A helical minibinder against a Streptomyces primase/polymerase domain

The surface covered by the binder was a patch of loops, with exposed hydrophobic side chains set among charged ones. It belonged to a Streptomyces protein annotated as containing a bifunctional DNA primase/polymerase N-terminal domain. Every structure and binding outcome described here was computed, and none was measured.

Target sequence: MFDNAWGWADSTLEPAWVPRVQTLGLPCGQYFDAVRAGADSAASAHEILGSHSGPVLANSDTRTWFFLLEPGAVAPGSWEVRGSRLLRPGTIISVPPAFITTGRDVRWVVLPGRGTTRPDDLRAALDGRTPPPPAPHRRDRRTTSLPIR

Starting binder, 93 residues: NKKKEKKEKKALKKFRENLYSILRYFKRRAKQSPISAEALIKEFKELPLDVLEFFLKKNKDGKLSEKLIKIYEKLVKELVKELEEFIEELEKQ

This is the structural model for those sequences.
């Protein structure tokens, strides 16, 4: 019997810092960093990121979303995407149990467990830009029209 | 009395919401990534019990009616059964 989530987190489940049964306040800079954005721009960025997205929290009451990043992935003072903010180390955000995915309080939009969003992908998505496509395979490239807008 | 009934109805509603959220969470996890039946069963047995324990502690005055406790326990048993059926369906795939 596993008495923590590590047995699951090794493959697909949430990291051990995710609360189990109640929402807790957790500090940025320790287990994650976070970029806070307004709900409209965050929802658009989330759609753009698609499968590239790491964990995402939303709070409908405050109309703010939080994109979780690896701690230290963005150098202090280097986040310059309008309408968003890299939260300072020690800033407390509310983090719910992984099963909280609905409601008006904080909830998971993208479940924790597998990696985090790359900062460059998030910068692009918040600016409304689609991440670049994967590098083409070695065999013949027949596709000359990737939709670029 | 009416005040106690209202408090218990509200607590019961919140407890049901948490159990439904747990069910949804496990179904979503199972569809998003391959998880062995053993790993699902292990977490499945523990999480609803941990949520039940939290709710019993939250009513720390010890005045939770025995009827409400039995309803909580029945709901957990129903959730466990539903999760077991879901796991059985996954194993057929």
């Amino acid at each position: 019997m596993f008495d923590n989530a590590w047995g699951w987190a090794d493959s697909t489940l949430e990291p051990a810092w995710v609360p189990r049964v109640q929402t807790l306040g957790l500090p940025c800079g320790q287990y994650f960093d976070a970029v806070r954005a307004g709900a409209d721009s965050a929802a658009s960025a989330h759609e753009i990121l698609g499968s590239h997205s790491g964990p995402v929290l939303a709070n409908s009451d405050t109309r703010t979303w939080f994109f979780l990043l690896e701690p230290g992935a963005v150098a202090p003072g280097s986040w310059e995407v309008r309408g968003s903010r890299l939260l300072r180390p020690g800033t407390i955000i509310s983090v719910p149990p992984a099963f909280i995915t609905t409601g008006r309080d904080v909830r998971w939009v993208v479940l924790p467990g597998r990696g985090t969003t790359r900062p460059d992908d998030l910068r692009a998505a918040l600016d409304g830009r689609t991440p670049p496509p994967p590098a083409p395979h070695r065999r013949d490239r027949r596709t000359t029209s990737l939709p670029i807008r | 009395n009416k005040k106690k009934e209202k408090k218990e109805k509200k607590a019961l509603k919140k407890f049901r919401e948490n159990l439904y959220s747990i069910l949804r969470y496990f179904k979503r996890r199972a569809k998003q990534s391959p998880i062995s039946a053993e790993a699902l069963i292990k977490e499945f047995k523990e999480l609803p019990l941990d949520v039940l324990e939290f709710f019993l502690k939250k009513n720390k005055d010890g005045k939770l009616s025995e009827k409400l406790i039995k309803i909580y326990e029945k709901l957990v048993k129903e959730l466990v059964k539903e999760l077991e059926e879901f796991i059985e369906e996954l194993e057929k795939q």

At the start, Asn18, Ser21, Ile22 and Tyr25 of the binder's first helix gathered around target Phe99, while Glu43 and Asp50 of its second helix paired with target Arg20. Each mutant was built from, and compared with, the best design so far, called the template.

Given Tyr25 to Trp, Arg29 to Glu and Pro48 to Met, the binder was predicted to bind far better. Trp25 stayed against target Ala98 and Phe99, but gave up the tyrosine's hydrogen bond to Glu14 and its contact with Leu111. Arg29 had formed a salt bridge with target Glu14, whereas Glu29 rested on Leu13. Position 48 made no lasting contact either way. The binder shifted, and its Glu43 parted from target Arg20. These contacts did not readily explain the gain, but all three mutations entered the template.

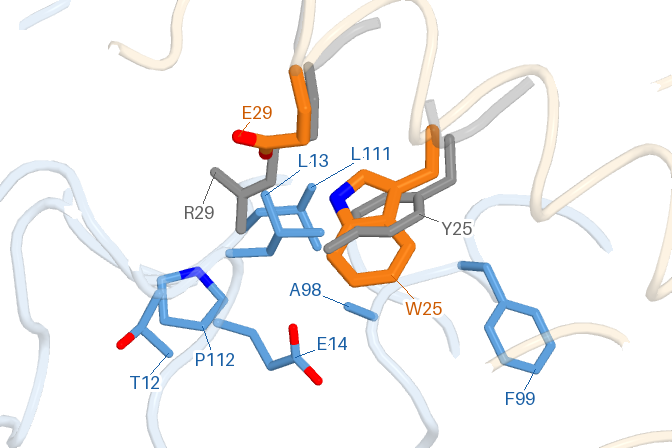
Tyr25 to Trp and Arg29 to Glu near target Leu13, Glu14 and Phe99, with old side chains gray, new ones orange and target residues blue. Dashes in these pictures mark polar contacts in a single prediction; a bond that most other predictions lack is treated as absent in the text.

Predicted binding with Asn18 to Trp and Glu46 to Val worsened sharply. In the first helix, Trp18 kept the asparagine's contact with target Phe99 and added Ile100, while position 46 only grazed Arg20 before and after. The binder moved, pairing Glu29 with target Arg114 but pulling Leu47 off Arg20 and Val51 off Val21. The bulky indole may have displaced the second helix.

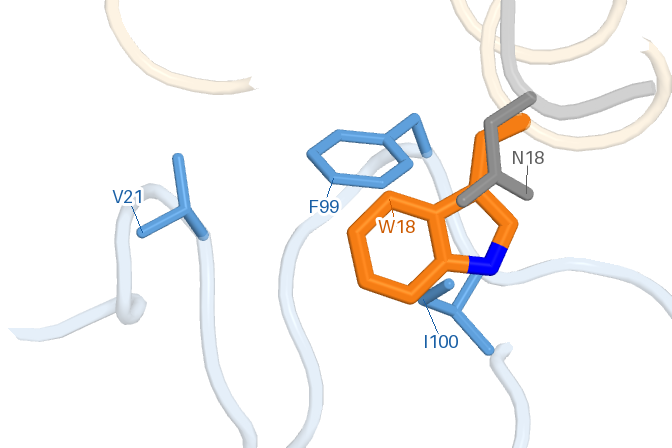
Asn18 to Trp near target Val21, Phe99 and Ile100, with the old binder superposed on the new pose.

For the Arg24 to Asn and Asp50 to Asn mutant, the forecast was much weaker binding, and no reliable placement emerged. Arg24 had merely brushed target Thr102, but Asp50 had formed a salt bridge with Arg20. Replacing that carboxylate with a neutral amide seemed the likelier cause.

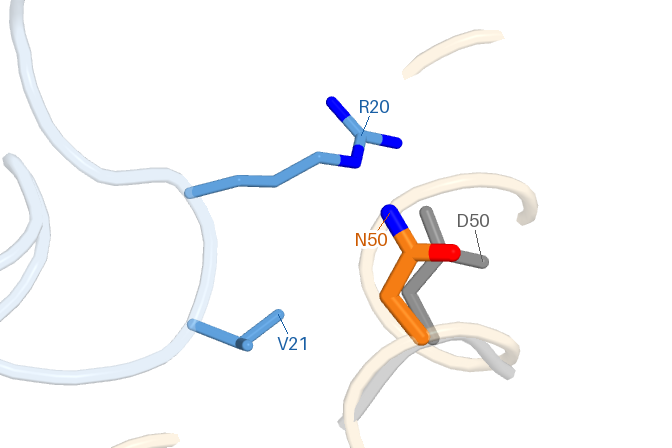
Asp50 to Asn beside target Arg20 and Val21, with the mutant overlaid on the template's pose.

A binder carrying Ile35 to Ser and Glu46 to Tyr was expected to bind far worse. Ile35, in the loop between the first two helices, had hardly reached target Ser11, and Glu46 had only skirted Arg20. The mutant had no dependable pose, and such marginal contacts did not explain why.

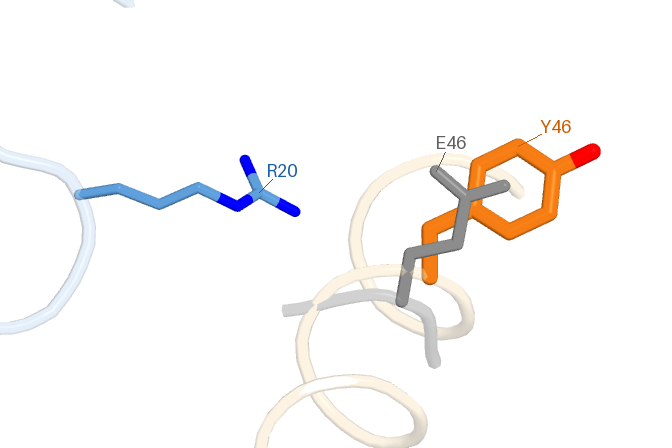
Glu46 to Tyr beside target Arg20, with the mutant superposed on the template's pose.

Modelled binding with Glu29 to Trp and Leu47 to Lys fell steeply, leaving the docking uncertain. Glu29 had lain against target Leu13, and Leu47, in the second helix, against Arg20 and Phe99. Both mutations made the binder more positive near target arginines, which may have hurt, as may the tryptophan's bulk.

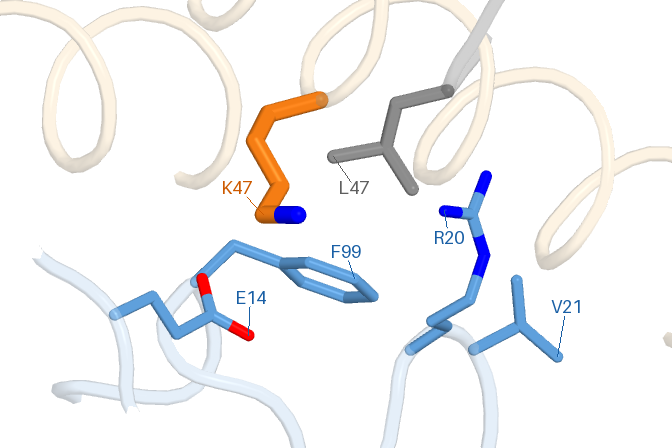
Leu47 to Lys among target Glu14, Arg20, Val21 and Phe99.

The mutant combining Ile22 to Tyr, Trp25 to Val and Phe54 to Met came out far worse in the prediction. Ile22 and Trp25 had both touched target Phe99, and Phe54, late in the second helix, had covered Val21 and Gln22. No convincing complex formed, perhaps because enlarging one neighbour of Phe99 and shrinking another spoiled the fit.

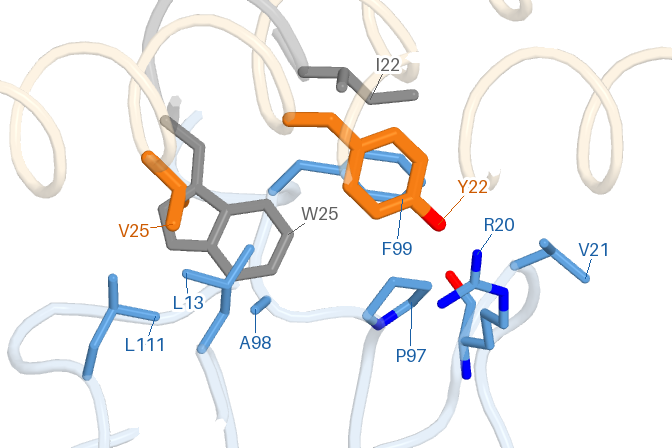
Trp25 to Val and Ile22 to Tyr near target Ala98, Phe99 and Leu111, overlaid on the template's pose.

With Ser21 to Arg, Phe54 to Asn and Gln93 to Glu, the binder looked likely to bind much less well, and could not be placed with confidence. Little Ser21 had sat against target Phe99, where an arginine might not fit. The mutant also lost the ring that had covered target Val21 and Gln22, while terminal Gln93 had made no stable contact.

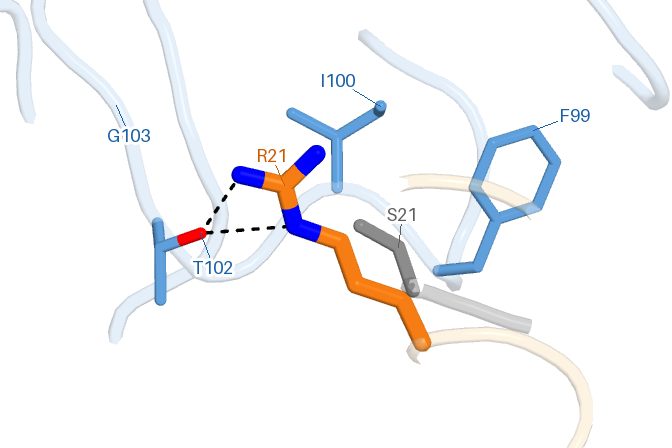
Ser21 to Arg near target Phe99, Ile100 and Thr102.

Computed binding with Arg24 to Thr and Asp50 to Tyr dropped a long way, again without a trustworthy pose. The aspartate that had paired with target Arg20 was now a large, uncharged ring. That probably mattered more than Arg24's glancing contact with target Thr102, although these two positions had once more changed together.

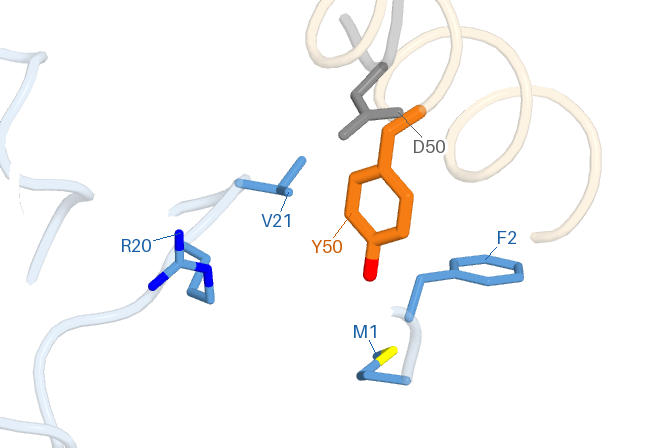
Asp50 to Tyr beside target Arg20 and Val21.

As for Glu29 to Asp with Phe54 to Tyr, the model favored the template by a wide margin and found no settled position for the mutant. Both mutations were conservative, shortening the acid that touched target Leu13 and adding a hydroxyl to the ring over Val21 and Gln22. The contacts offered no clear explanation.

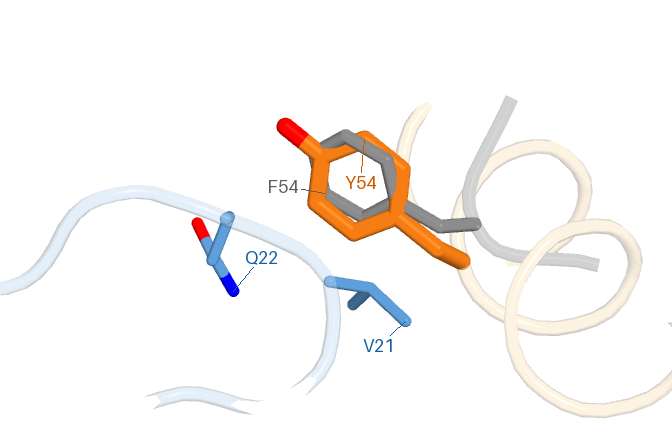
Phe54 to Tyr near target Val21 and Gln22, superposed on the template's pose.

Once given Ile22 to Leu and Phe26 to Asp, the binder was predicted to bind far worse, with its placement unresolved. Leucine altered the branching of a side chain lying against target Phe99. Phe26 had no persistent target contact in this template, but a charge there may have disturbed the binder's own hydrophobic packing.

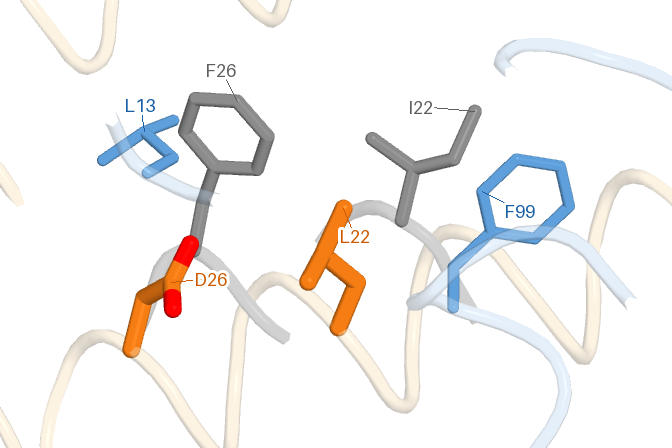
Ile22 to Leu and Phe26 to Asp near target Leu13 and Phe99, overlaid on the template's pose.

Predicted binding with Trp25 to Tyr and Leu47 to Arg improved. The restored tyrosine regained its hydrogen bond to target Glu14 and its contact with Leu111. Arg47 gave up the leucine's contact with Phe99 and formed a salt bridge with Glu14, despite lying against the like-charged Arg20. Binder Arg28 also returned to target Leu111, and Glu43 to Arg20. Better pairing around Glu14 plausibly drove the gain, and both mutations were carried forward.

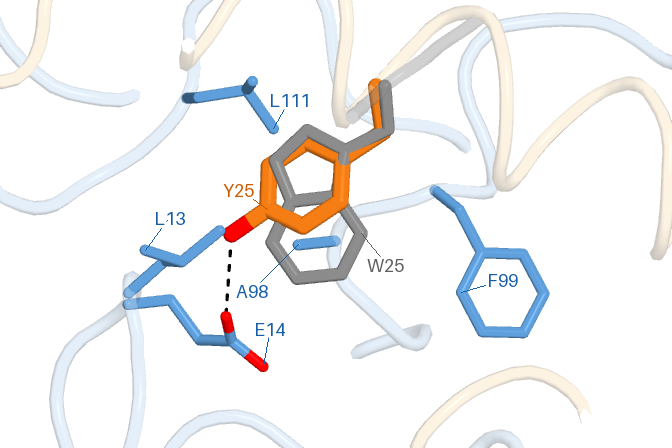
Trp25 to Tyr among target Leu13, Glu14, Ala98, Phe99 and Leu111.

The Arg24 to Tyr, Tyr25 to Ala and Gln32 to Arg mutant was expected to bind far more weakly, and gave no credible pose. Alanine removed both the ring against target Phe99 and the hydroxyl bonded to Glu14. Gln32, at the end of the first helix, had hydrogen-bonded to target Arg114, which an arginine would tend to repel. Either could have outweighed the change at peripheral position 24.

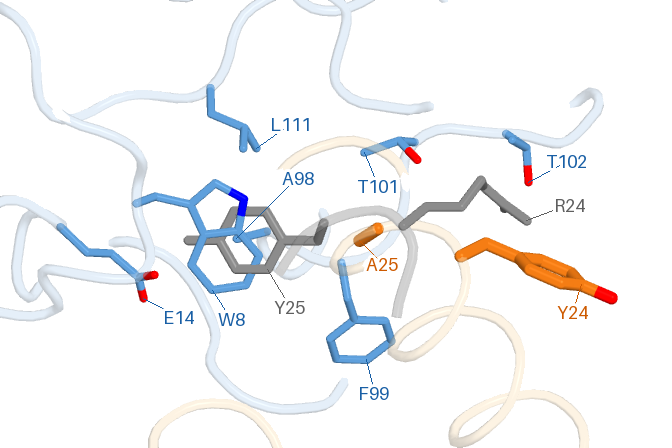
Tyr25 to Ala and Arg24 to Tyr near target Glu14, Phe99, Thr102 and Leu111.

If given Ser33 to Thr, Ile35 to Leu and Arg47 to Gln, the binder was likely to bind worse, according to the model. The two loop mutations only traded faint contacts with target Leu13. Gln47 hydrogen-bonded to the backbone of target Arg20 and touched Phe99, but the salt bridge to Glu14 was gone, as was Glu43's to Arg20. The neutral amide apparently could not make up for them.

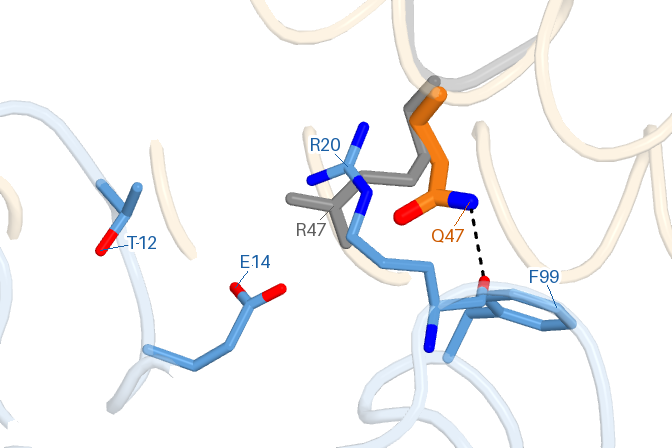
Arg47 to Gln near target Glu14, Arg20 and Phe99.

Computed binding with Gln32 to Glu and Phe54 to Asn strengthened. Glu32 turned a hydrogen bond with target Arg114 into a salt bridge, and Asn54 still lay against Val21 and Gln22. The charge pair was the more obvious explanation, though it was not tested alone. Asn54 was evidently tolerable here, which cast more suspicion on Ser21 to Arg in the earlier mutant. Both mutations joined the template.

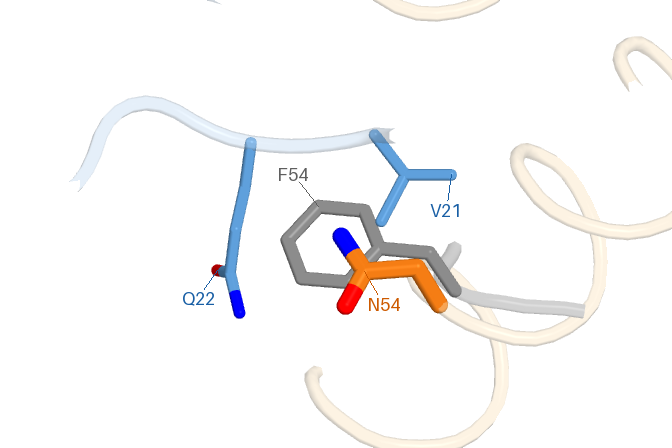
Phe54 to Asn beside target Val21 and Gln22.

For Leu40 to Met with Asp50 to Asn, the prediction was much poorer binding. In the second helix, Met40 did not keep the leucine's contact with target Leu13, and Asn50 only grazed Arg20 and Val21. The lost salt bridge agreed with the earlier results at position 50, though the lost packing may have contributed.

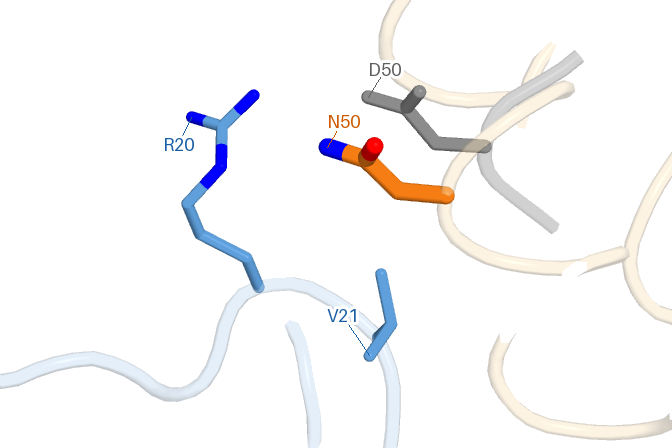
Asp50 to Asn near target Arg20 and Val21.

A binder bearing Glu43 to Asp and Arg47 to Leu was modelled as binding far worse. The shorter acid scarcely reached target Arg20, and Leu47 touched Arg20 and Phe99 but could not pair with Glu14. The binder shifted, lifting Ile35 and Leu40 off target Leu13 and bringing Glu29 near the like-charged Glu14.

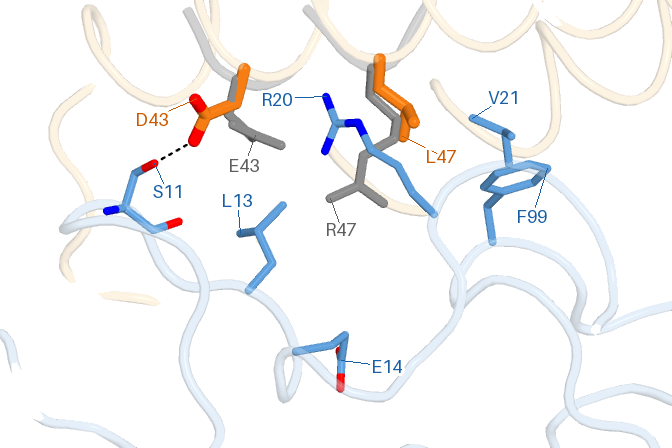
Arg47 to Leu and Glu43 to Asp near target Glu14, Arg20 and Phe99.

Expected binding with Arg28 to Thr, Arg47 to Lys and Asp50 to Glu declined greatly, and no pose was reliable. Arg28 had rested on target Leu111, which threonine might not reach. The other two mutations kept their charges but changed the geometry offered to target Glu14 and Arg20, so charge alone may not have been enough.

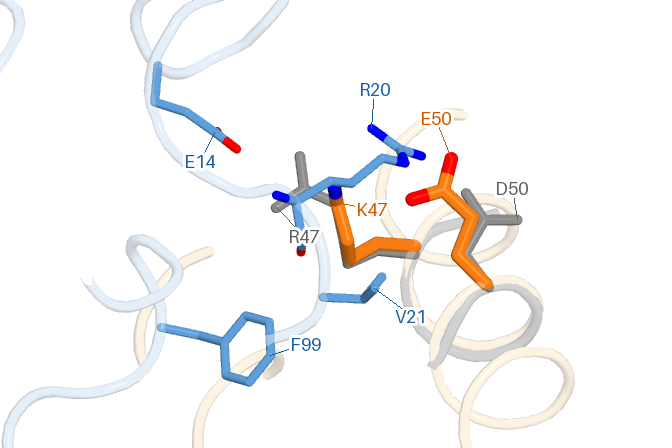
Arg47 to Lys and Asp50 to Glu near target Glu14 and Arg20, superposed on the template's pose.

The Ile41 to Leu and Arg47 to Leu mutant was predicted to bind far worse. Position 41 stayed clear of the target, while Leu47 again exchanged the salt bridge with Glu14 for contact with Phe99. The binder slid, taking Arg28 off target Leu111 and both Ile35 and Leu40 off Leu13. Leucine had served in earlier templates, but this one appeared to depend on arginine.

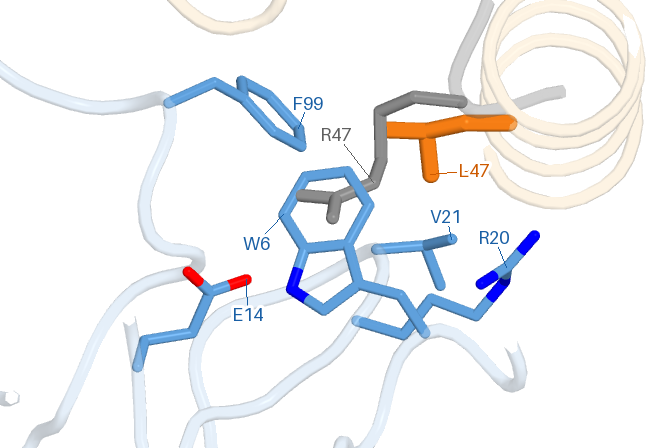
Arg47 to Leu among target Glu14, Arg20, Val21 and Phe99.

The best design overall was the template produced by Gln32 to Glu and Phe54 to Asn, which also retained Arg29 to Glu, Leu47 to Arg and Pro48 to Met. It had a confidently modelled interface and was predicted to bind far better than the starting binder.

Final binder: NKKKEKKEKKALKKFRENLYSILRYFKREAKESPISAEALIKEFKERMLDVLENFLKKNKDGKLSEKLIKIYEKLVKELVKELEEFIEELEKQ

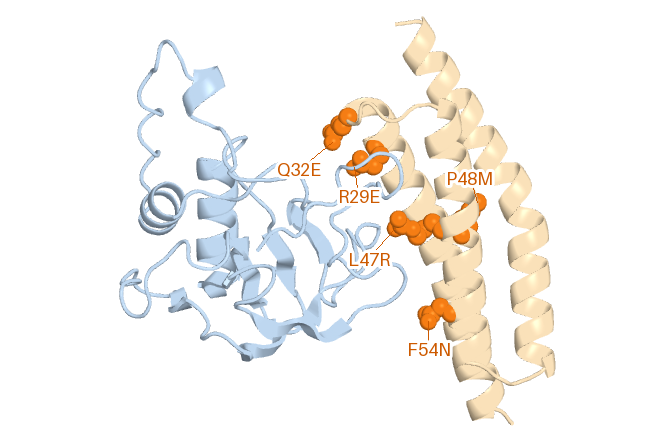
The final complex, with the target pale blue, the binder pale orange and side chains that differ from the start as orange spheres.

Taken together, the predictions favored close packing around target Phe99, supplied by binder Asn18, Ser21, Ile22, Tyr25 and Val51, and nonpolar cover for target Leu13 from Phe26, Ile35 and Leu40. Around these they favored matched polar partners: Tyr25 and Arg47 for target Glu14, Glu43 and Asp50 for Arg20, and Glu29 and Glu32 for Arg114. Position 54 accepted either phenylalanine or asparagine.

Since mutations always came in groups, the preference at any one position remained an inference. The predictions nevertheless argued against adding bulk at 18, 21 or 22, removing the aromatic ring at 25, placing a positive charge at 32, shortening Glu43, or replacing Asp50 or an established Arg47, even with a residue of the same charge.